Engineer: How does a binder grip a site that combines a strand's backbone hydrogen bonds, oily side chains and scattered acids? The target is a MOSC domain-containing protein from Wenzhouxiangella sp., and the design is an 88-residue minibinder.

Target: MLKYVSLLETRAGGGSRQTGARLKDDGTILIEGHDLGPGVDVFLGAGMTEYEWALSIKPPGVRALKMALACDDDVLAALGQRFSGDASADLQPFLDSNDVPYEFWSRLGE

Starting binder: MRRRRRRRYIELKMTRTVDEDGDITIDIIVRYYSEDDNTLTITLKFVRFPNDDGRRFRPYEFYFTITDDEEIISLVLNYVFLQLRRLQ

Predicted complex (target, then binder):
Amino acid sequence: MLKYVSLLETRAGGGSRQTGARLKDDGTILIEGHDLGPGVDVFLGAGMTEYEWALSIKPPGVRALKMALACDDDVLAALGQRFSGDASADLQPFLDSNDVPYEFWSRLGE
Amino acid sequence: MRRRRRRRYIELKMTRTVDEDGDITIDIIVRYYSEDDNTLTITLKFVRFPNDDGRRFRPYEFYFTITDDEEIISLVLNYVFLQLRRLQ
């Protein structure tokens, strides 16, 4: 059973983008993203060069996520199959559309 | 003249709740931080009622602490609007 899956890793234009999902010991899934470089500034236009974010899905939400994915066992593998690369941007809308509970956090900085 | 320029950042936290009547509430707290202690806080609440349109969140209440720095206001509002488009 996977404890980590990489969903997006790119490096271009003097910057990088990383997104991964991990399964914590308490059964929580933590999906984290980290964008660095001038692409952040182009998107937001404010001299910011770092964007971090996280989705936290507690065990009741993990059960709902598994149902939405039609996944019986390895939820991280299912996430990797469906939400990798450009498709990683569809993950949060998928959670919303399927009423999967989560907390979201983000930080935009210099 | 400035000695050092660092540590401007914006944090956002969003929580989704469902009450006894089936209303879905999204609470968003956004805070701007700088070394000059020039803080701006925005609190937003959106609600989706089961009997009202069913698919859209409506603004229900909001709270601001205000700074006179228009650059900071514009920065924070732009970030909030970026996040809010996900509610559509």

Analyst: All structures and outcomes here are computed, not measured. The binder's first strand pairs with the target strand around Phe104 to Leu108, and its helix lies alongside.

Engineer: Take R8Y with M14F. Binder Arg8 touches target Ala46 and Met48 and salt-bridges Glu110, while Met14 rests on target Tyr102 and Phe104. Do these swaps compromise binding?

Analyst: Yes, predicted binding suffers, so the start remains the working design. The variant cannot be placed reliably on the target, leaving no contacts to explain why.

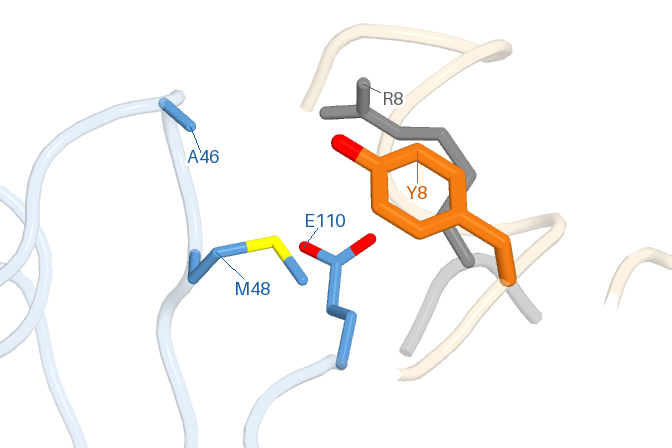
R8Y by target Ala46, Met48 and Glu110, with the old side chain gray, the new orange and the target blue. The close-ups each come from a single predicted structure, whose polar contacts are dashed; a bond that most other predictions lack is treated as absent in the text.

Engineer: Binder Leu12, like Met14, leans on target Phe104. Does the L12F and M14L variant lose affinity?

Analyst: No, it gains predicted affinity and becomes the working design. Phe12 meets target Phe104, Leu14 keeps target Tyr102, and binder Gln83 gains a hydrogen bond to target Ser106. Ring against ring packing may help, though neither swap is tested alone.

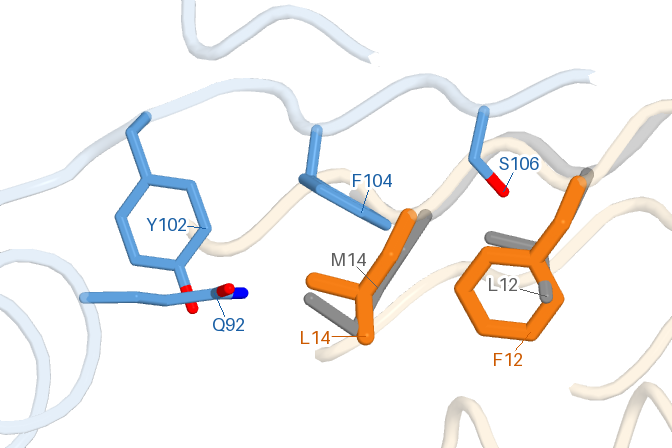
L12F and M14L by target Tyr102, Phe104 and Ser106.

Engineer: Binder Ile10 pairs backbones with target Leu108, and Arg16 now salt-bridges target Asp96 and Asp99. Were the binder to carry I10L and R16V, how would it fare?

Analyst: Likely on par with the working design, which stays. Leu10 keeps the pairing, and Val16 loses the salt bridges but retains packing and a backbone bond with target Tyr102. Those bridges therefore seem dispensable.

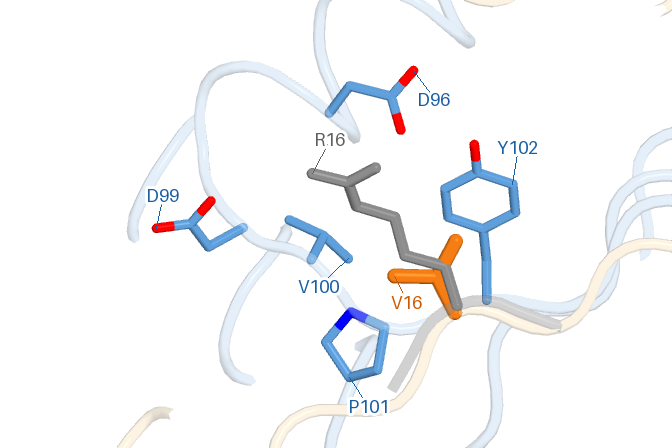
R16V by target Asp96, Asp99 and Tyr102.

Engineer: Binder Glu11 lies against target Arg107, next to Ile10's backbone bond. Do I10F and E11A do anything to binding at all?

Analyst: Yes, they are predicted to weaken it. Phe10 adds packing with target Met48 and Leu108, but Ala11 only grazes Arg107, and binder Tyr79 leaves target Tyr51. Removing an acid beside an arginine may cost more than the ring adds.

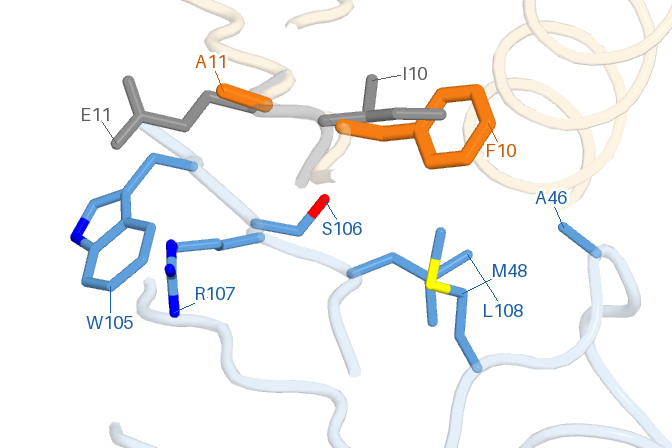
I10F and E11A by target Met48, Arg107 and Leu108.

Engineer: Binder Arg8 and Arg48 form salt bridges with target Glu110 and Asp99, respectively. Do R8T and R48Q compromise binding?

Analyst: Yes, in the prediction they do. Thr8 hardly reaches the target and Gln48 makes no lasting contact. Losing long, positive side chains beside acids is a plausible cause, with the blame undivided.

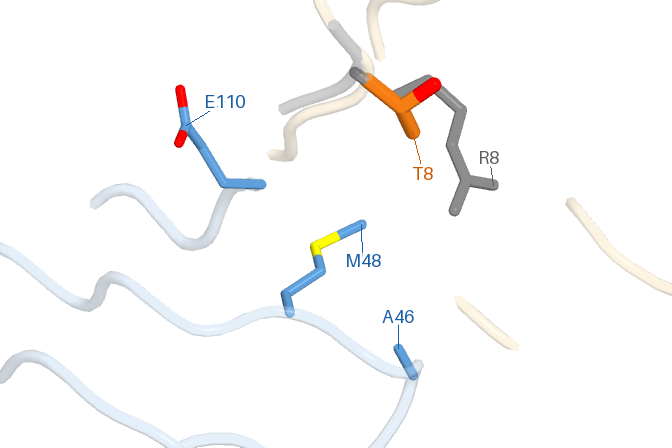
R8T by target Ala46, Met48 and Glu110.

Engineer: Binder Ile24 brushes target Asp99, and Gln83 hydrogen-bonds to target Tyr51 and Ser106. Does the I24P and Q83T variant lose affinity?

Analyst: Yes, predicted affinity is lost. Thr83 only skims target Phe104, and Pro24 has no stable contact. Threonine is probably too short for glutamine's bonds, and proline, lacking a backbone NH, may disturb the binder's second strand.

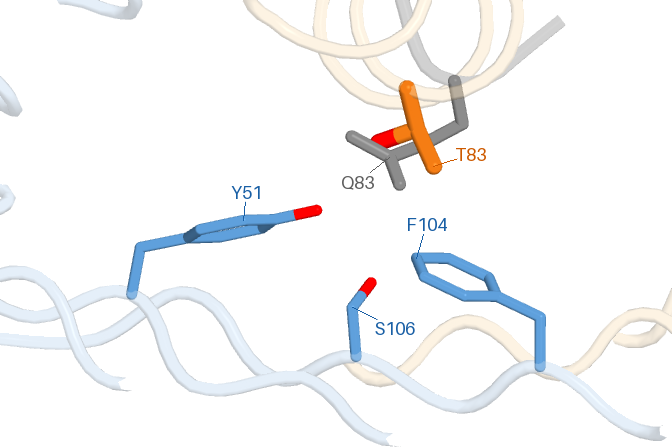
Q83T by target Tyr51, Phe104 and Ser106.

Engineer: Binder Phe12 sits on target Phe104, while Tyr79 touches target Tyr51 and Leu108 and hydrogen-bonds to Ser106. How would the binder fare with F12H and Y79F?

Analyst: Likely worse than the working design. His12 keeps Phe104 and adds a bond to Ser106. Phe79 contacts target Leu44 and Leu108 but has no hydroxyl for Ser106, and binder Gln83 loses its hydrogen bonds too. Histidine apparently cannot make up for that network.

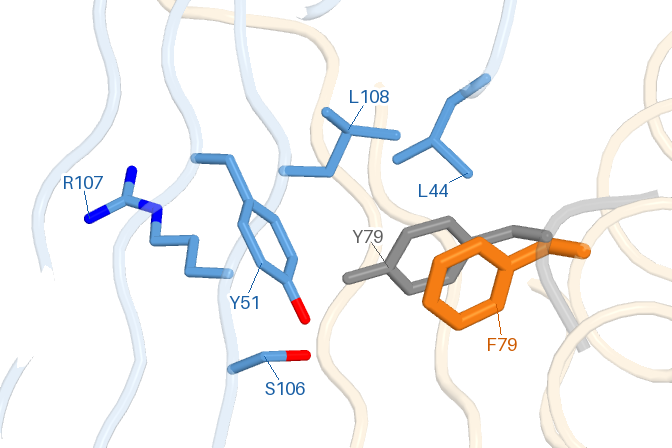
Y79F by target Leu44, Tyr51, Ser106 and Leu108.

Engineer: Binder Lys13 pairs its charge with target Glu103, as Arg16 does with target Asp96 and Asp99. Do K13T and R16I affect binding at all?

Analyst: Yes, computed binding weakens. Thr13 still touches Glu103 and Ile16 holds target Tyr102, both without salt bridges. Since valine is tolerated at 16 with similar contacts, Lys13's charge is the likelier loss.

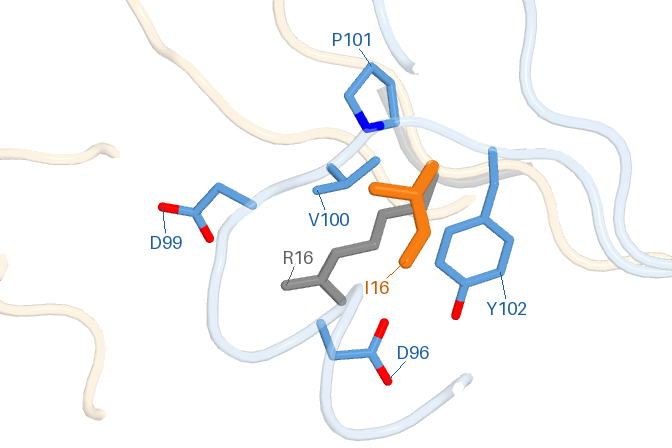
R16I by target Asp96, Asp99 and Tyr102.

Engineer: Binder Arg6, in a loop, just grazes target Glu110, and Arg16 holds target Tyr102 as well as the aspartates. Do R6S and R16F compromise binding?

Analyst: Yes, they are expected to. Ser6 remains marginal, while Phe16 lies on target Pro101 without the backbone bond to Tyr102. The bulky ring may pry open that end of the strand pairing.

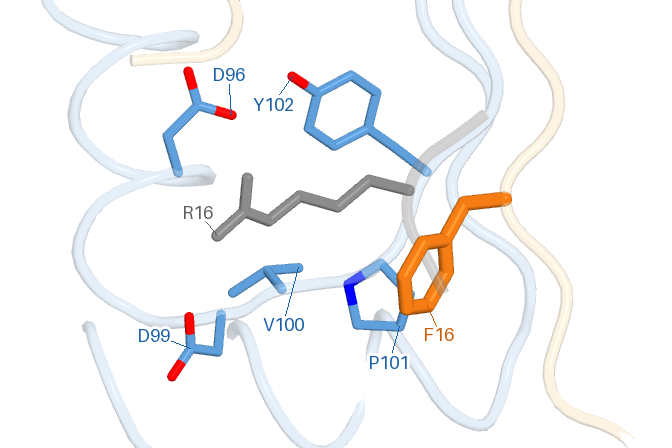
R16F by target Asp99, Pro101 and Tyr102.

Engineer: Binder Leu14 contacts target Tyr102, and Arg86, on the helix, bonds to target Tyr51 and Gln92 and touches Phe104. Does the L14R and R86M variant lose affinity?

Analyst: Yes, modelled affinity falls. Arg14 hydrogen-bonds to Tyr102 and touches Phe104, while Met86 moves to target Phe43. Either a charge among aromatic rings or the helix's lost hydrogen bonds could be responsible.

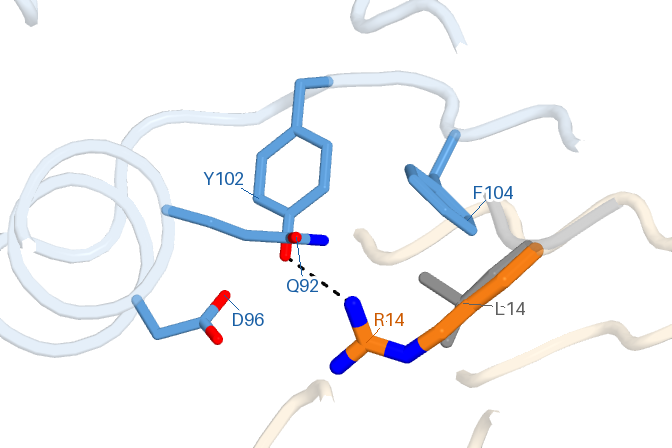
L14R by target Gln92, Asp96, Tyr102 and Phe104.

Engineer: Binder Ile24 scarcely meets target Asp99, and Leu75, on the helix, rests on target Ala46. Were the binder to carry I24M and L75K, how would it fare?

Analyst: Likely on par, so neither is kept. Met24 settles against Asp99, while Lys75 nearly loses Ala46. These positions may be tolerant, or a gain may offset a loss.

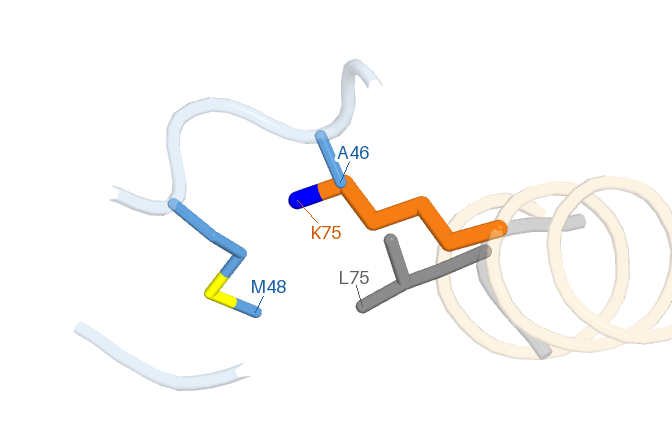
L75K by target Ala46 and Met48.

Engineer: Binder Leu82 presses on target Leu44, and Arg16 still has its salt bridges. Do R16V and L82Q do anything to binding?

Analyst: Not really, the prediction is neutral and the working design stands. Val16 holds target Tyr102 and Gln82 still touches Leu44, perhaps because glutamine's methylene groups can stand in for leucine.

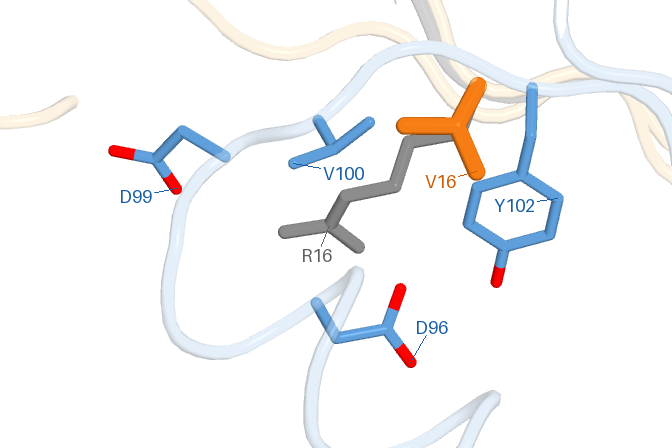
R16V by target Asp96, Asp99, Val100 and Tyr102.

Engineer: Binder Phe64, on the fourth strand, has no lasting target contact, unlike Arg16 with its aspartate partners. Do R16V and F64S compromise binding?

Analyst: No, they are a predicted improvement, and both enter the working design. Val16 packs with target Pro101 and Tyr102, and binder Val18 also reaches Pro101. Ser64 stays off the target. Because R16V is neutral in its other pairings, F64S may help indirectly, though the contacts don't show how.

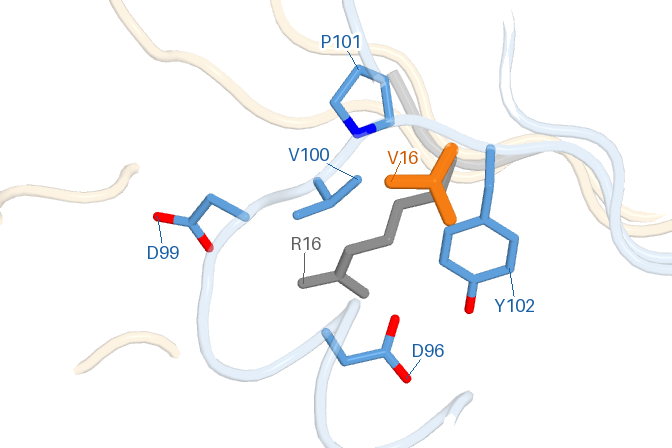
R16V by target Asp99, Pro101 and Tyr102.

Engineer: On the binder's helix, Ile72 makes no consistent contact and Arg86 now bonds to target Tyr51. Does the I72A and R86K variant lose affinity?

Analyst: No, it gains computed affinity, and both swaps carry forward. Lys86 hydrogen-bonds to target Gln92, which binder Leu87 leaves, and binder Gln83 gains packing with target Phe104. Lysine may fit this polar spot better, but Ala72 could contribute without touching the target.

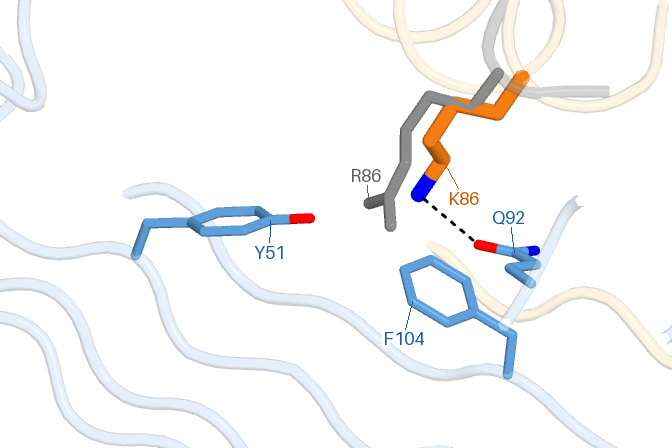
R86K by target Tyr51, Gln92 and Phe104.

Engineer: Binder Leu84 has no firm target contact, and Leu87 skims target Asp96 and Tyr102. How would the binder fare with L84V and L87F?

Analyst: Likely worse. Val84 remains off the interface and Phe87 meets Asp96, while binder Gln83 loses target Tyr51 and Phe104. A larger ring or a β-branched residue in the helix might dislodge that glutamine.

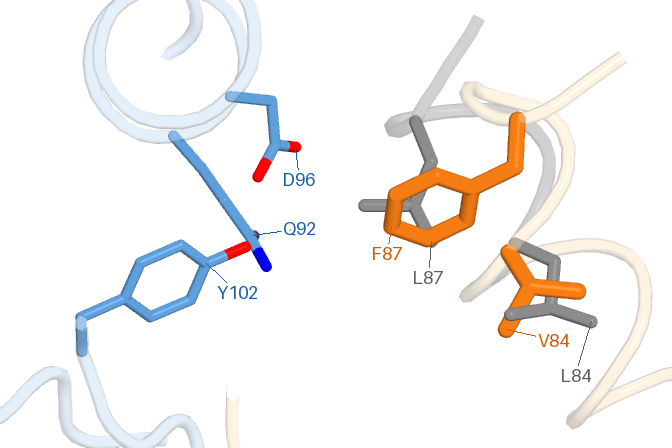
L84V and L87F with target Gln92, Asp96 and Tyr102.

Engineer: Binder Arg8 holds target Ala46, Met48 and Glu110, and Val18 touches target Pro101. Do R8K and V18Y change binding at all?

Analyst: Yes, modelled binding weakens. Lys8 reproduces arginine's contacts, and Tyr18 spreads over target Asp99 to Pro101. However, binder Val16 loses Pro101, and binder Ile24 and Arg48 lose Asp99. Crowding by tyrosine seems the likelier cause.

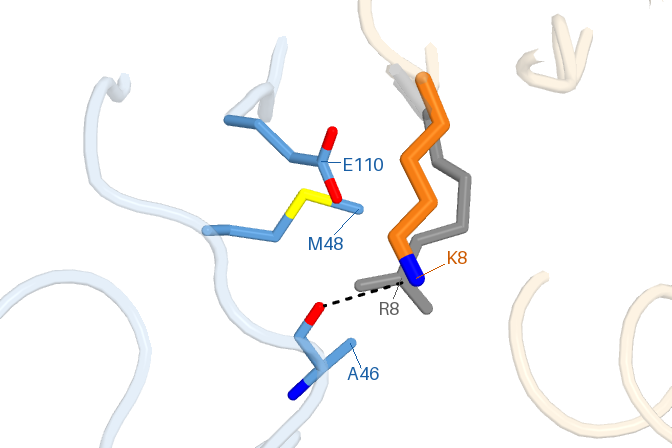
R8K by target Ala46, Met48 and Glu110.

Engineer: Binder Tyr79 now touches target Leu44, Tyr51 and Leu108 and bonds to Ser106, while Lys86 bonds to target Gln92. Do Y79L and K86N compromise binding?

Analyst: Yes, that is the prediction. Leu79 retains only Leu108, and Asn86 merely brushes target Pro93 and Asp96. The shorter side chains probably leave the helix poorly anchored.

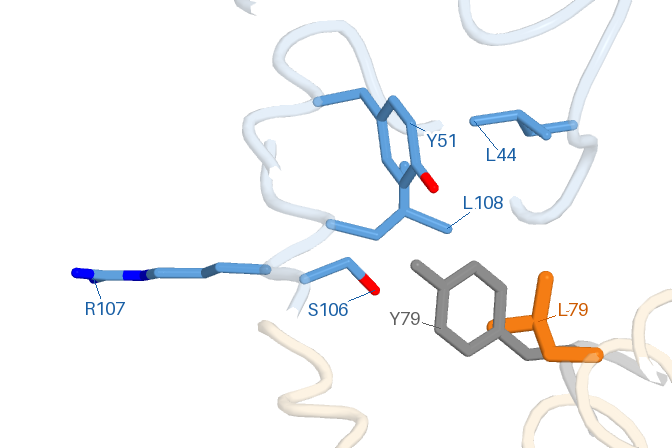
Y79L by target Leu44, Tyr51, Ser106 and Leu108.

Engineer: Which design comes out best?

Analyst: The one carrying L12F, M14L, R16V, F64S, I72A and R86K. It is predicted to bind far better than the start, with a confidently modelled interface.

Final binder: MRRRRRRRYIEFKLTVTVDEDGDITIDIIVRYYSEDDNTLTITLKFVRFPNDDGRRFRPYEFYSTITDDEEAISLVLNYVFLQLRKLQ

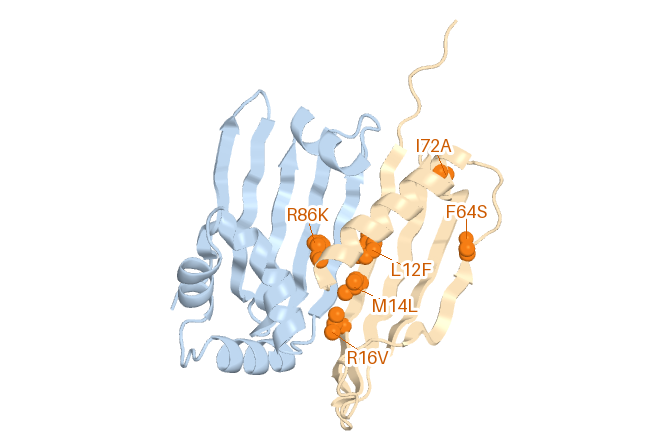
The final complex, target pale blue and binder pale orange, with side chains changed from the start as orange spheres.

Engineer: So what does this target want from a binder?

Analyst: The swaps come in pairs, so single preferences are inferences. The predictions favor a binder strand, positions 8 to 16, paired with the target backbone from Glu110 back to Tyr102. Along it they favor an aromatic at 12 against target Phe104, and modest aliphatic residues at 14, 16 and 18 over target Tyr102 and Pro101. Charges suit Arg8, Glu11, Lys13 and Arg48, which face target Glu110, Arg107, Glu103 and Asp99, respectively, while 16 needs none.

On the binder's helix, they favor side chains with reach and a polar tip: Tyr79 for target Ser106 and the nearby leucines, Gln83 for target Tyr51, and Lys86 for target Gln92. They disfavor shortening those anchors, stripping the matched charges, putting proline in a strand, or adding bulky rings at binder positions 10, 16, 18 and 87.